The starting design is a nanobody set against a mostly helical face of its target, the CARD domain of human caspase recruitment domain-containing protein 9.

Target: NDDECWSVLEGFRVTLTSVIDPSRITPYLRQCKVLNPDDEEQVLSDPNLVIRKRKVGVLLDILQRTGHKGYVAFLESLELYYPQLYKKVTGKE

Starting binder: QLQLVESGGGLVQAGGSMRLSCAASRNIDIYRWGWHRQAPGKQRELVAKIIREVPDYADSVKGRFTISRDNTKNTVYLQMNSLKVEDTAVYYCAARIRFSLEDYWGQGTQVTVSS

A model of the two together, with the target as the first chain:
């Protein structure tokens, strides 16, 4: 269930939005085809998104619409670029 | 279904070297390879993983073990140098394809390090 996987991450939303620099992970998410170029520009360059926390929040909301594929791609991006955060969120090595 | 076949295990003296191999049954893009081990009476532990081309190692094997992959052969390797008696275990390879949260596992290969 797509909503069940994303609901697990919602418990970590404050931590995720505080730690992640979205520009570090959006190239990978584009490669995974769970983030299109227009959405990437919205996240990174929209003048109404002036702080990183809001940018990450928008990113998470965009990825949630892709369901399970976006969830797994996001975890893969954490495993690659934020491995300690990955461990905290998943409990896995 | 993806099947993984390990090879290369056996008996080796302490201080020696051994290379394990694990081949996937299909030509598929494997996102993550891992090597795990389970000593008698202990829980299975991750020894090494490689995600795309970036390796990572358990502290107990850093500097002694090297994970590598050959994408043309759908194979992952574990080069084990300076082996110690405490490295004795059944070694399992694991593979994860992209967009999956579950690993495929091999049957395991015994590595025994004698003093």
């Amino acid at each position: 269930n797509d909503d069940e996987c994303w609901s697990v991450l919602e418990g970590f939303r404050v931590t995720l939005t505080s730690v992640i620099d979205p520009s570090r992970i959006t190239p990978y998410l584009r490669q995974c085809k769970v983030l299109n170029p227009d959405d990437e520009e919205q996240v990174l360059s929209d003048p109404n998104l002036v702080i990183r926390k809001r940018k990450v929040g928008v990113l998470l909301d965009i990825l949630q619409r892709t369901g399970h594929k976006g969830y797994v791609a996001f975890l893969e991006s954490l495993e690659l670029y934020y491995p300690q955060l990955y461990k905290k969120v998943t409990g896995k090595e | 279904q993806l099947q993984l076949v390990e090879s290369g295990g056996g008996l080796v003296q302490a201080g020696g070297s051994m290379r394990l191999s694990c081949a996937a049954s299909r030509n598929i893009d494997i996102y993550r390879w891992g090597w795990h081990r389970q000593a008698p009476g202990k829980q299975r532990e991750l020894v090494a993983k490689i995600i795309r081309e970036v390796p990572d190692y358990a502290d107990s094997v850093k500097g002694r073990f090297t994970i590598s992959r050959d994408n043309t052969k759908n194979t992952v390797y574990l080069q084990m140098n300076s082996l110690k008696v405490e490295d004795t275990a059944v070694y399992y390879c694991a593979a994860r394809i992209r967009f999956s949260l579950e690993d495929y596992w091999g049957q395991g290969t015994q590595v025994t390090v004698s003093s």

Numbering runs sequentially along each chain, not by an antibody scheme. The binder's Arg32 and Lys49 form salt bridges with target Glu79, while its Tyr31, Ile51 and Arg52 cover target Glu76, Leu80 and Tyr28 respectively. In CDR3, Phe99 rests against target Cys32, Lys69 and Ala73, and Leu101 against target His68, Tyr71 and Val72.

All structures and binding changes here come from a model's assessment of each interface, not from measurement. Each design mutates the template, the best binder so far.

## Design 1

With histidine in place of Lys49, arginine in place of Ile51 and arginine in place of Phe99, does the binder lose predicted affinity?

Result: Yes, predicted affinity is lost. The binder cannot be placed reliably, so contacts offer no explanation, though removing a salt-bridging lysine and two hydrophobic side chains is plausibly costly.

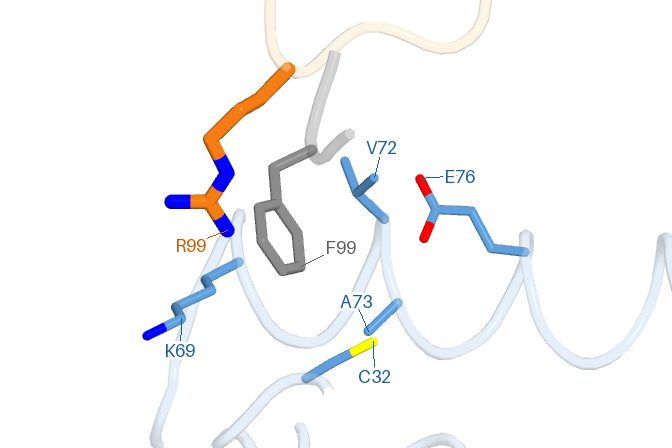
Arginine (orange) in place of Phe99 (gray), with target Cys32, Lys69 and Glu76 (blue). Throughout, dashed lines are the polar contacts of just the one model drawn; only those that persist from model to model count as bonds in the text.

## Design 2

Do arginine in place of Tyr31, tyrosine in place of Phe99 and arginine in place of Glu102 leave binding intact?

Result: Yes, modelled binding is essentially untouched. Arg31 forms salt bridges with target Glu76 and Glu79. Binder Arg96 also gains a bridge to Glu79, but binder Lys49 loses its own, so gains and losses may cancel. The template stays.

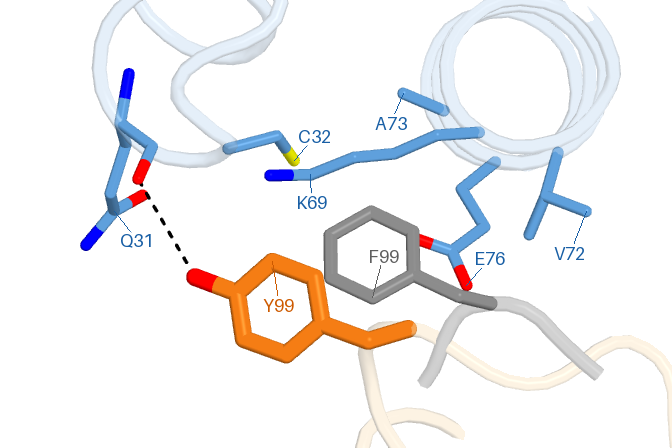
Tyrosine in place of Phe99, with target Gln31, Cys32 and Glu76.

## Design 3

True or false: histidine in place of Tyr31, isoleucine in place of Arg98 and tyrosine in place of Phe99 change binding very little?

Result: False; predicted binding improves. The pose shifts, and Tyr99, which adds a hydroxyl to the ring, hydrogen-bonds to the backbone of target Cys32. His31 only grazes the target, and Ile98 makes no lasting contact. No mutation is isolated, and all three enter the template.

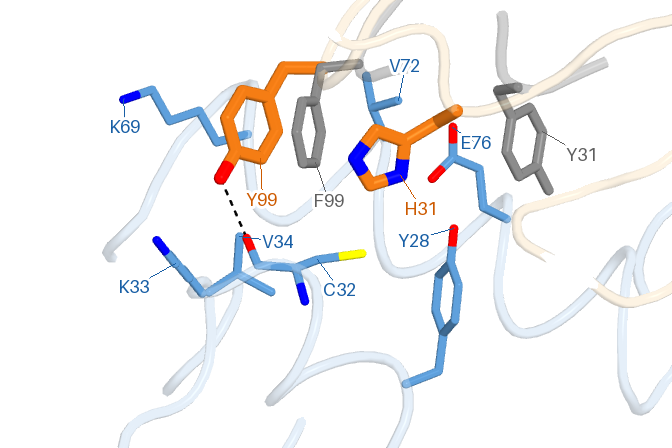
Tyrosine in place of Phe99 and histidine in place of Tyr31, with target Tyr28, Cys32 and Lys69.

## Design 4

Do arginine in place of His31, leucine in place of Ile51 and arginine in place of Glu102 compromise binding?

Result: They don't; they greatly strengthen predicted binding. Arg31 hydrogen-bonds to target Gln31. Leu51 trades target Tyr28 for Glu76 while keeping Glu79 and Leu80, so branching farther from the backbone may suit this helix. Arg102 has no steady partner, though its charge may complement the acidic face. This becomes the template.

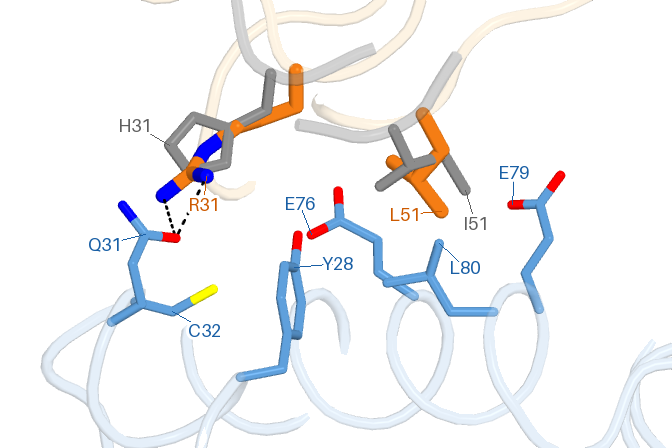
Leucine in place of Ile51 and arginine in place of His31, with target Gln31, Glu76 and Leu80.

## Design 5

Do tyrosine in place of Arg31, isoleucine in place of Leu51 and glycine in place of Ile97 weaken the interaction?

Result: Yes, the computed interaction weakens sharply. The binder shifts and loses the hydrogen bond to target Gln31, although Ile51 keeps leucine's partners. Position 97 has no steady contact either way, but glycine may loosen CDR3.

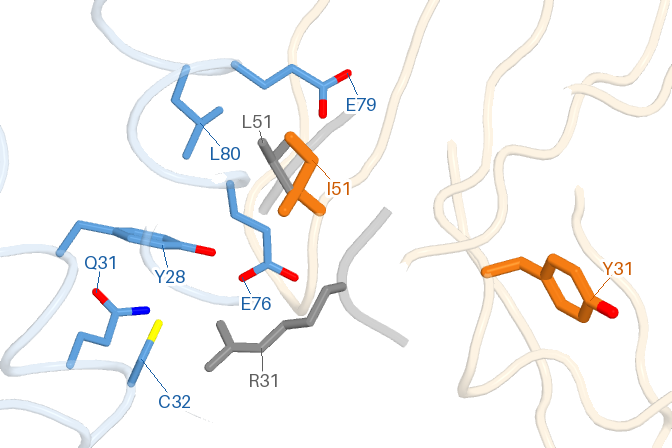
Isoleucine in place of Leu51 and tyrosine in place of Arg31, with target Gln31, Glu76 and Leu80.

## Design 6

How do methionine in place of Arg52, phenylalanine in place of Asp56 and arginine in place of Ile98 affect recognition?

Result: Predicted recognition improves. Met52 keeps the contact with target Tyr28, and Arg98 hydrogen-bonds to the backbone of target Cys32. Phe56 only brushes target Glu79 and Leu80, but removing aspartate may ease repulsion. All three join the template, where Arg31 now bonds to target Tyr28.

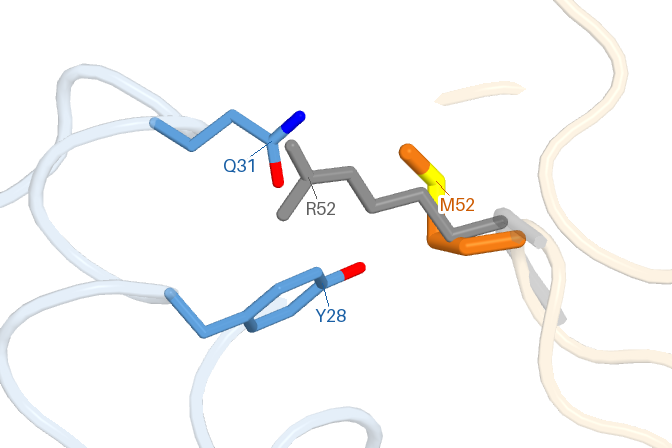
Methionine in place of Arg52, with target Tyr28 and Gln31.

## Design 7

Is affinity lost with isoleucine in place of Leu51, aspartate in place of Phe56 and phenylalanine in place of Tyr99?

Result: Yes, predicted affinity falls steeply. Ile51 misses target Glu76, Phe99 lacks the hydrogen bond to target Cys32, and Asp56 returns a negative charge near an acidic surface. Any of these could contribute.

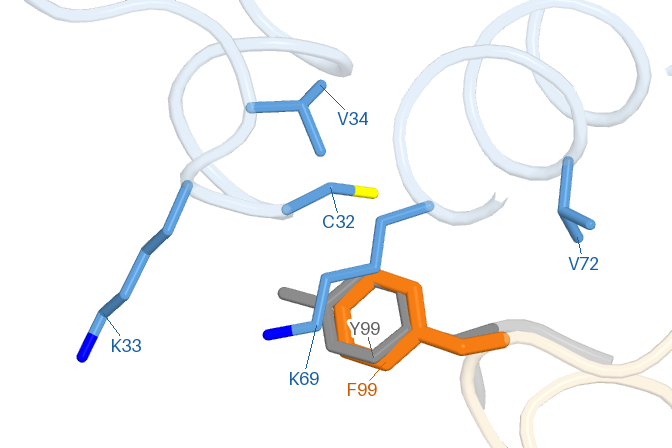
Phenylalanine in place of Tyr99, with target Cys32 and Lys69.

## Design 8

Do isoleucine in place of Leu51, glutamate in place of Met52 and asparagine in place of Phe56 leave binding intact?

Result: No, they severely impair modelled binding. Ile51 loses target Glu76, Glu52 scarcely reaches target Tyr28, and Asn56 has no steady partner. New salt bridges from binder Arg31 apparently cannot offset the thinner CDR2 packing.

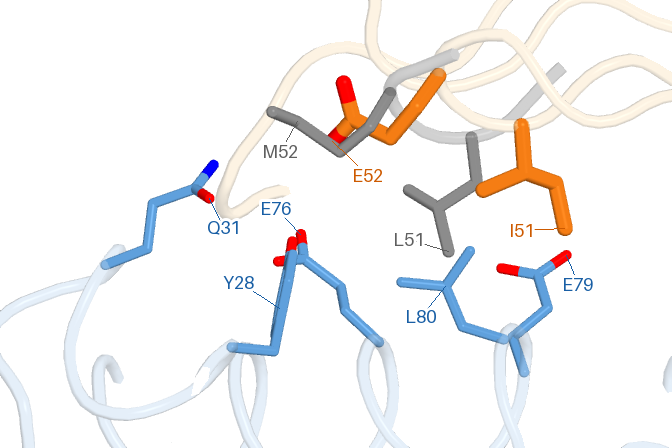
Isoleucine in place of Leu51 and glutamate in place of Met52, with target Tyr28, Glu76 and Leu80.

## Design 9

True or false: isoleucine in place of Met52 and tryptophan in place of both Tyr99 and Ser100 change binding very little?

Result: False; predicted binding deteriorates greatly. No dependable pose emerges, so crowding by the adjacent tryptophans is only a guess.

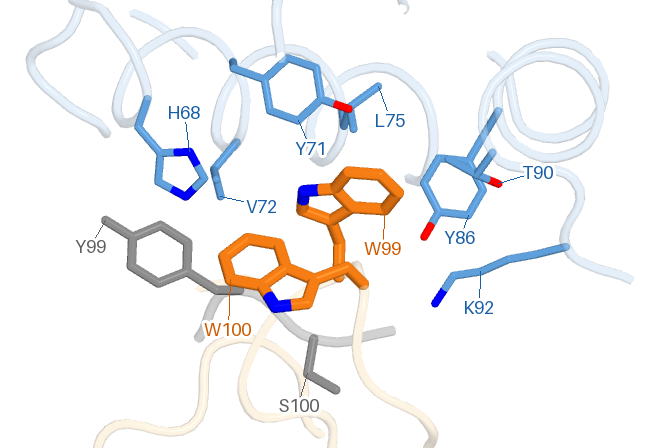
Tryptophan in place of Tyr99 and Ser100, with the old binder overlaid on the new pose, and target Tyr71, Leu75 and Tyr86.

## Design 10

Do isoleucine in place of Leu51, arginine in place of Met52 and threonine in place of Val54 compromise binding?

Result: Yes, computed binding is compromised. Arg52 and Thr54 retain target Tyr28 and Leu80 respectively, but these more polar side chains may suit them less. Ile51 again loses target Glu76.

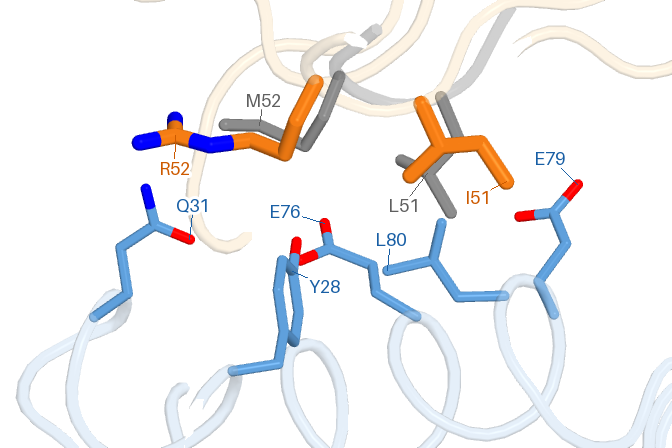
Isoleucine in place of Leu51 and arginine in place of Met52, with target Tyr28, Glu76 and Leu80.

## Design 11

Do isoleucine in place of Arg31, asparagine in place of Lys49 and phenylalanine in place of Leu101 weaken the interaction?

Result: Yes, the predicted interaction is far weaker. In the template, these positions engage target Tyr28, Glu79 and the patch of Tyr71, Val72 and Leu75. The new pose is too uncertain to show which change matters.

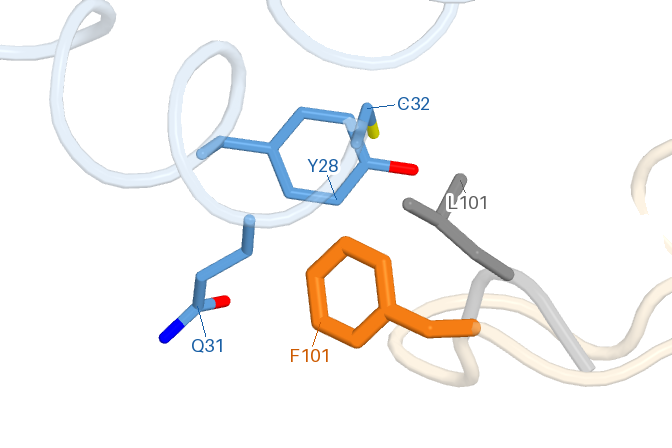
Phenylalanine in place of Leu101, with the old binder overlaid on the new pose, and target Tyr28, Gln31 and Cys32.

## Design 12

What happens to recognition with phenylalanine in place of Arg31, aspartate in place of Phe56 and phenylalanine in place of Tyr99?

Result: Predicted recognition looks essentially the same. In a shifted pose, Phe31 lies across target Glu76, Glu79 and Leu80, and Phe99 gains a backbone hydrogen bond to Glu76. Design 7 shares the mutations at 56 and 99, so adding Phe31 or keeping Leu51 probably makes the difference. The template stays.

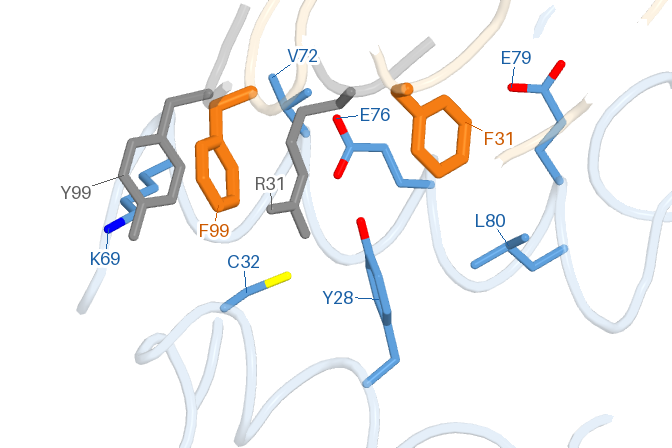
Phenylalanine in place of Tyr99 and Arg31, with target Cys32, Glu76 and Leu80.

## Design 13

With phenylalanine in place of Arg31, arginine in place of Met52 and glycine in place of Arg98, does the binder lose affinity?

Result: Yes, expected affinity drops heavily. The pose shifts, Arg52 only skims target Tyr28, and Gly98 loses the bond to target Cys32. Phe31 meets target Glu76 and Leu80, apparently without compensating.

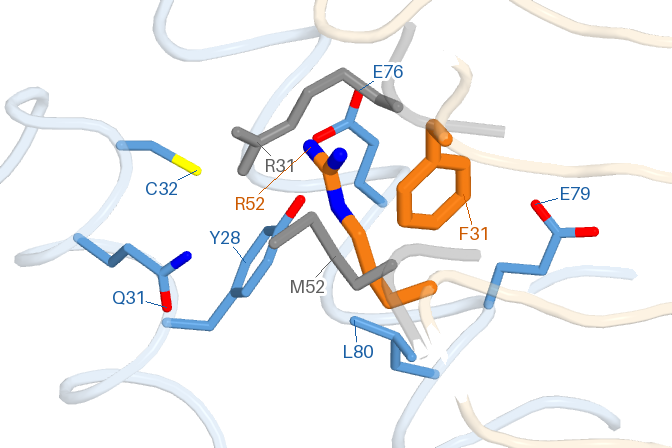
Phenylalanine in place of Arg31 and arginine in place of Met52, with target Tyr28, Glu76 and Leu80.

## Design 14

Do tryptophan in place of Arg31, histidine in place of Phe56 and glycine in place of Ser100 leave binding intact?

Result: No, they impair predicted binding. Trp31 bonds to target Tyr28 and covers Glu76, Glu79 and Leu80, but binder Leu51 and Val54 lose contacts there, suggesting that the large ring displaces them. His56 and Gly100 make little or no contact.

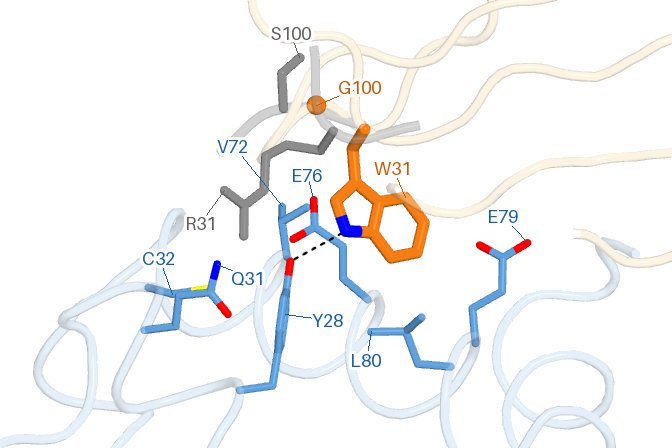
Tryptophan in place of Arg31 and glycine in place of Ser100, with target Tyr28, Val72 and Glu76.

## Design 15

True or false: phenylalanine in place of Arg31, tyrosine in place of Met52 and valine in place of Tyr99 change binding very little?

Result: False; modelled binding deteriorates sharply. The pose is unresolved, though valine may be too short to span target Cys32 and Lys69 as tyrosine does.

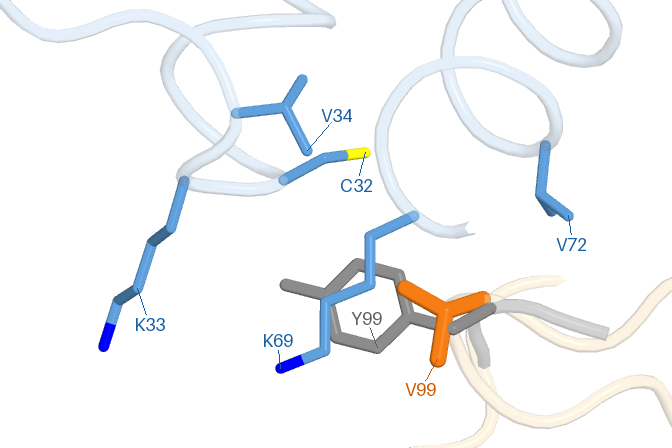
Valine in place of Tyr99, with target Cys32 and Lys69.

## Design 16

Do arginine in place of Lys49, leucine in place of Arg96 and glutamine in place of Tyr99 compromise binding?

Result: Yes, predicted binding is badly compromised, and no trustworthy pose remains. Leu96 removes a positive charge near target Lys92, but any relief seems outweighed by disturbing the contacts with target Glu79 and Cys32.

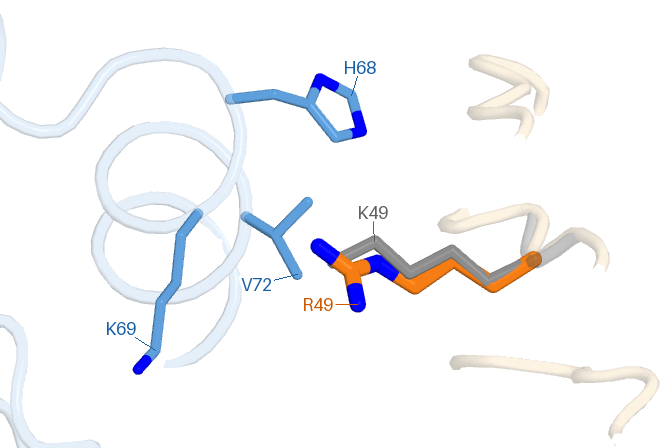
Arginine in place of Lys49, with the old binder overlaid on the new pose, and target His68, Lys69 and Val72.

## Design 17

Do methionine in place of Arg31, glutamate in place of Val54 and tryptophan in place of Tyr99 weaken the interaction?

Result: Yes, the computed interaction weakens greatly. The new contacts are uncertain, but glutamate seems a poor partner for target Leu80, which is hydrophobic and follows acidic Glu79.

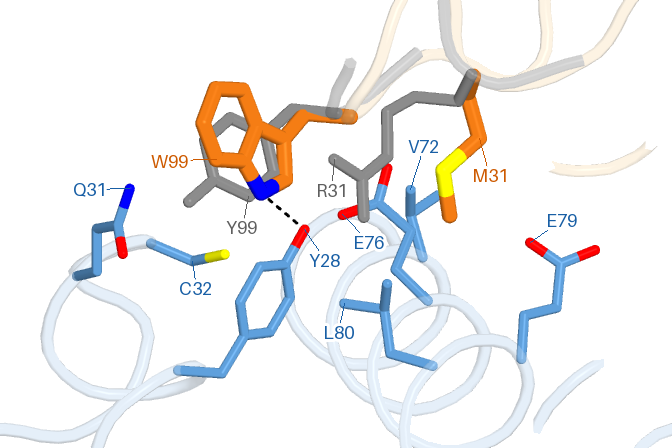
Tryptophan in place of Tyr99 and methionine in place of Arg31, with the old binder overlaid on the new pose, and target Tyr28, Cys32 and Glu76.

## Design 18

How do phenylalanine in place of Arg31, isoleucine in place of Leu51 and phenylalanine in place of Tyr99 affect recognition?

Result: Predicted recognition suffers. The phenylalanines touch target Tyr28 and Cys32 without the former hydrogen bonds. Ile51 loses target Glu76, and binder Leu101 loses target Leu75, which seems to outweigh gains elsewhere.

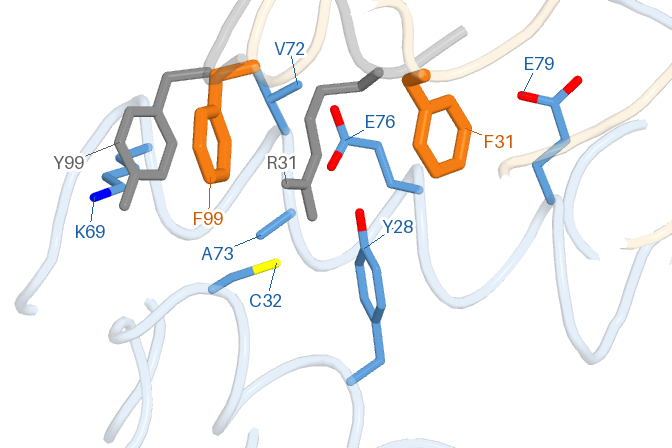
Phenylalanine in place of Tyr99 and Arg31, with target Tyr28, Cys32 and Glu76.

## What the target wants

Design 6 is the best overall, predicted to bind far better than the start, with moderate confidence in its interface. It differs from the start by carrying Arg31, Leu51, Met52, Phe56, Tyr99 and Arg102.

Final binder: QLQLVESGGGLVQAGGSMRLSCAASRNIDIRRWGWHRQAPGKQRELVAKILMEVPFYADSVKGRFTISRDNTKNTVYLQMNSLKVEDTAVYYCAARIRYSLRDYWGQGTQVTVSS

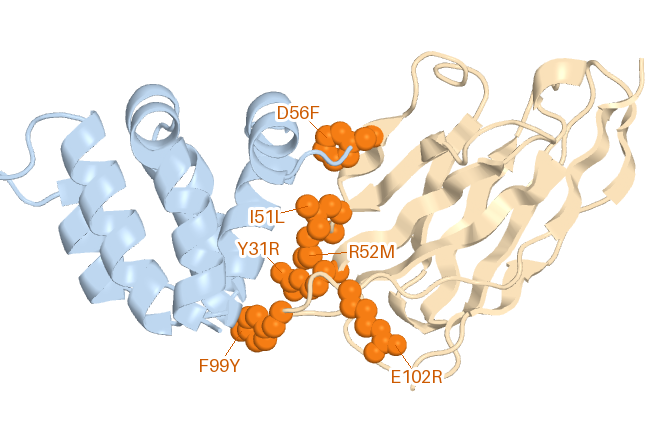
The final complex, with the target pale blue, the binder pale orange and side chains that differ from the start as orange spheres.

Because mutations always come in groups, preferences at single positions are inferences. The predictions favor positive charge facing target Glu79, supplied by binder Arg32 and Lys49. They also favor hydrophobic packing: binder Leu51 along target Glu76, Glu79 and Leu80, Met52 on target Tyr28, Val54 on target Leu80, and Leu101 on target Tyr71, Val72 and Leu75. Binder Arg98 and Tyr99 supply hydrogen bonds to the backbone of target Cys32, and Arg31 supplies one to target Tyr28, although phenylalanine at 31 and 99 can be tolerated.

The predictions disfavor designs with isoleucine in place of Leu51, glutamate at binder position 52 or 54, glycine introduced into CDR3, or a replacement for Lys49. At binder position 99, every design with something other than tyrosine or phenylalanine loses its reliable pose.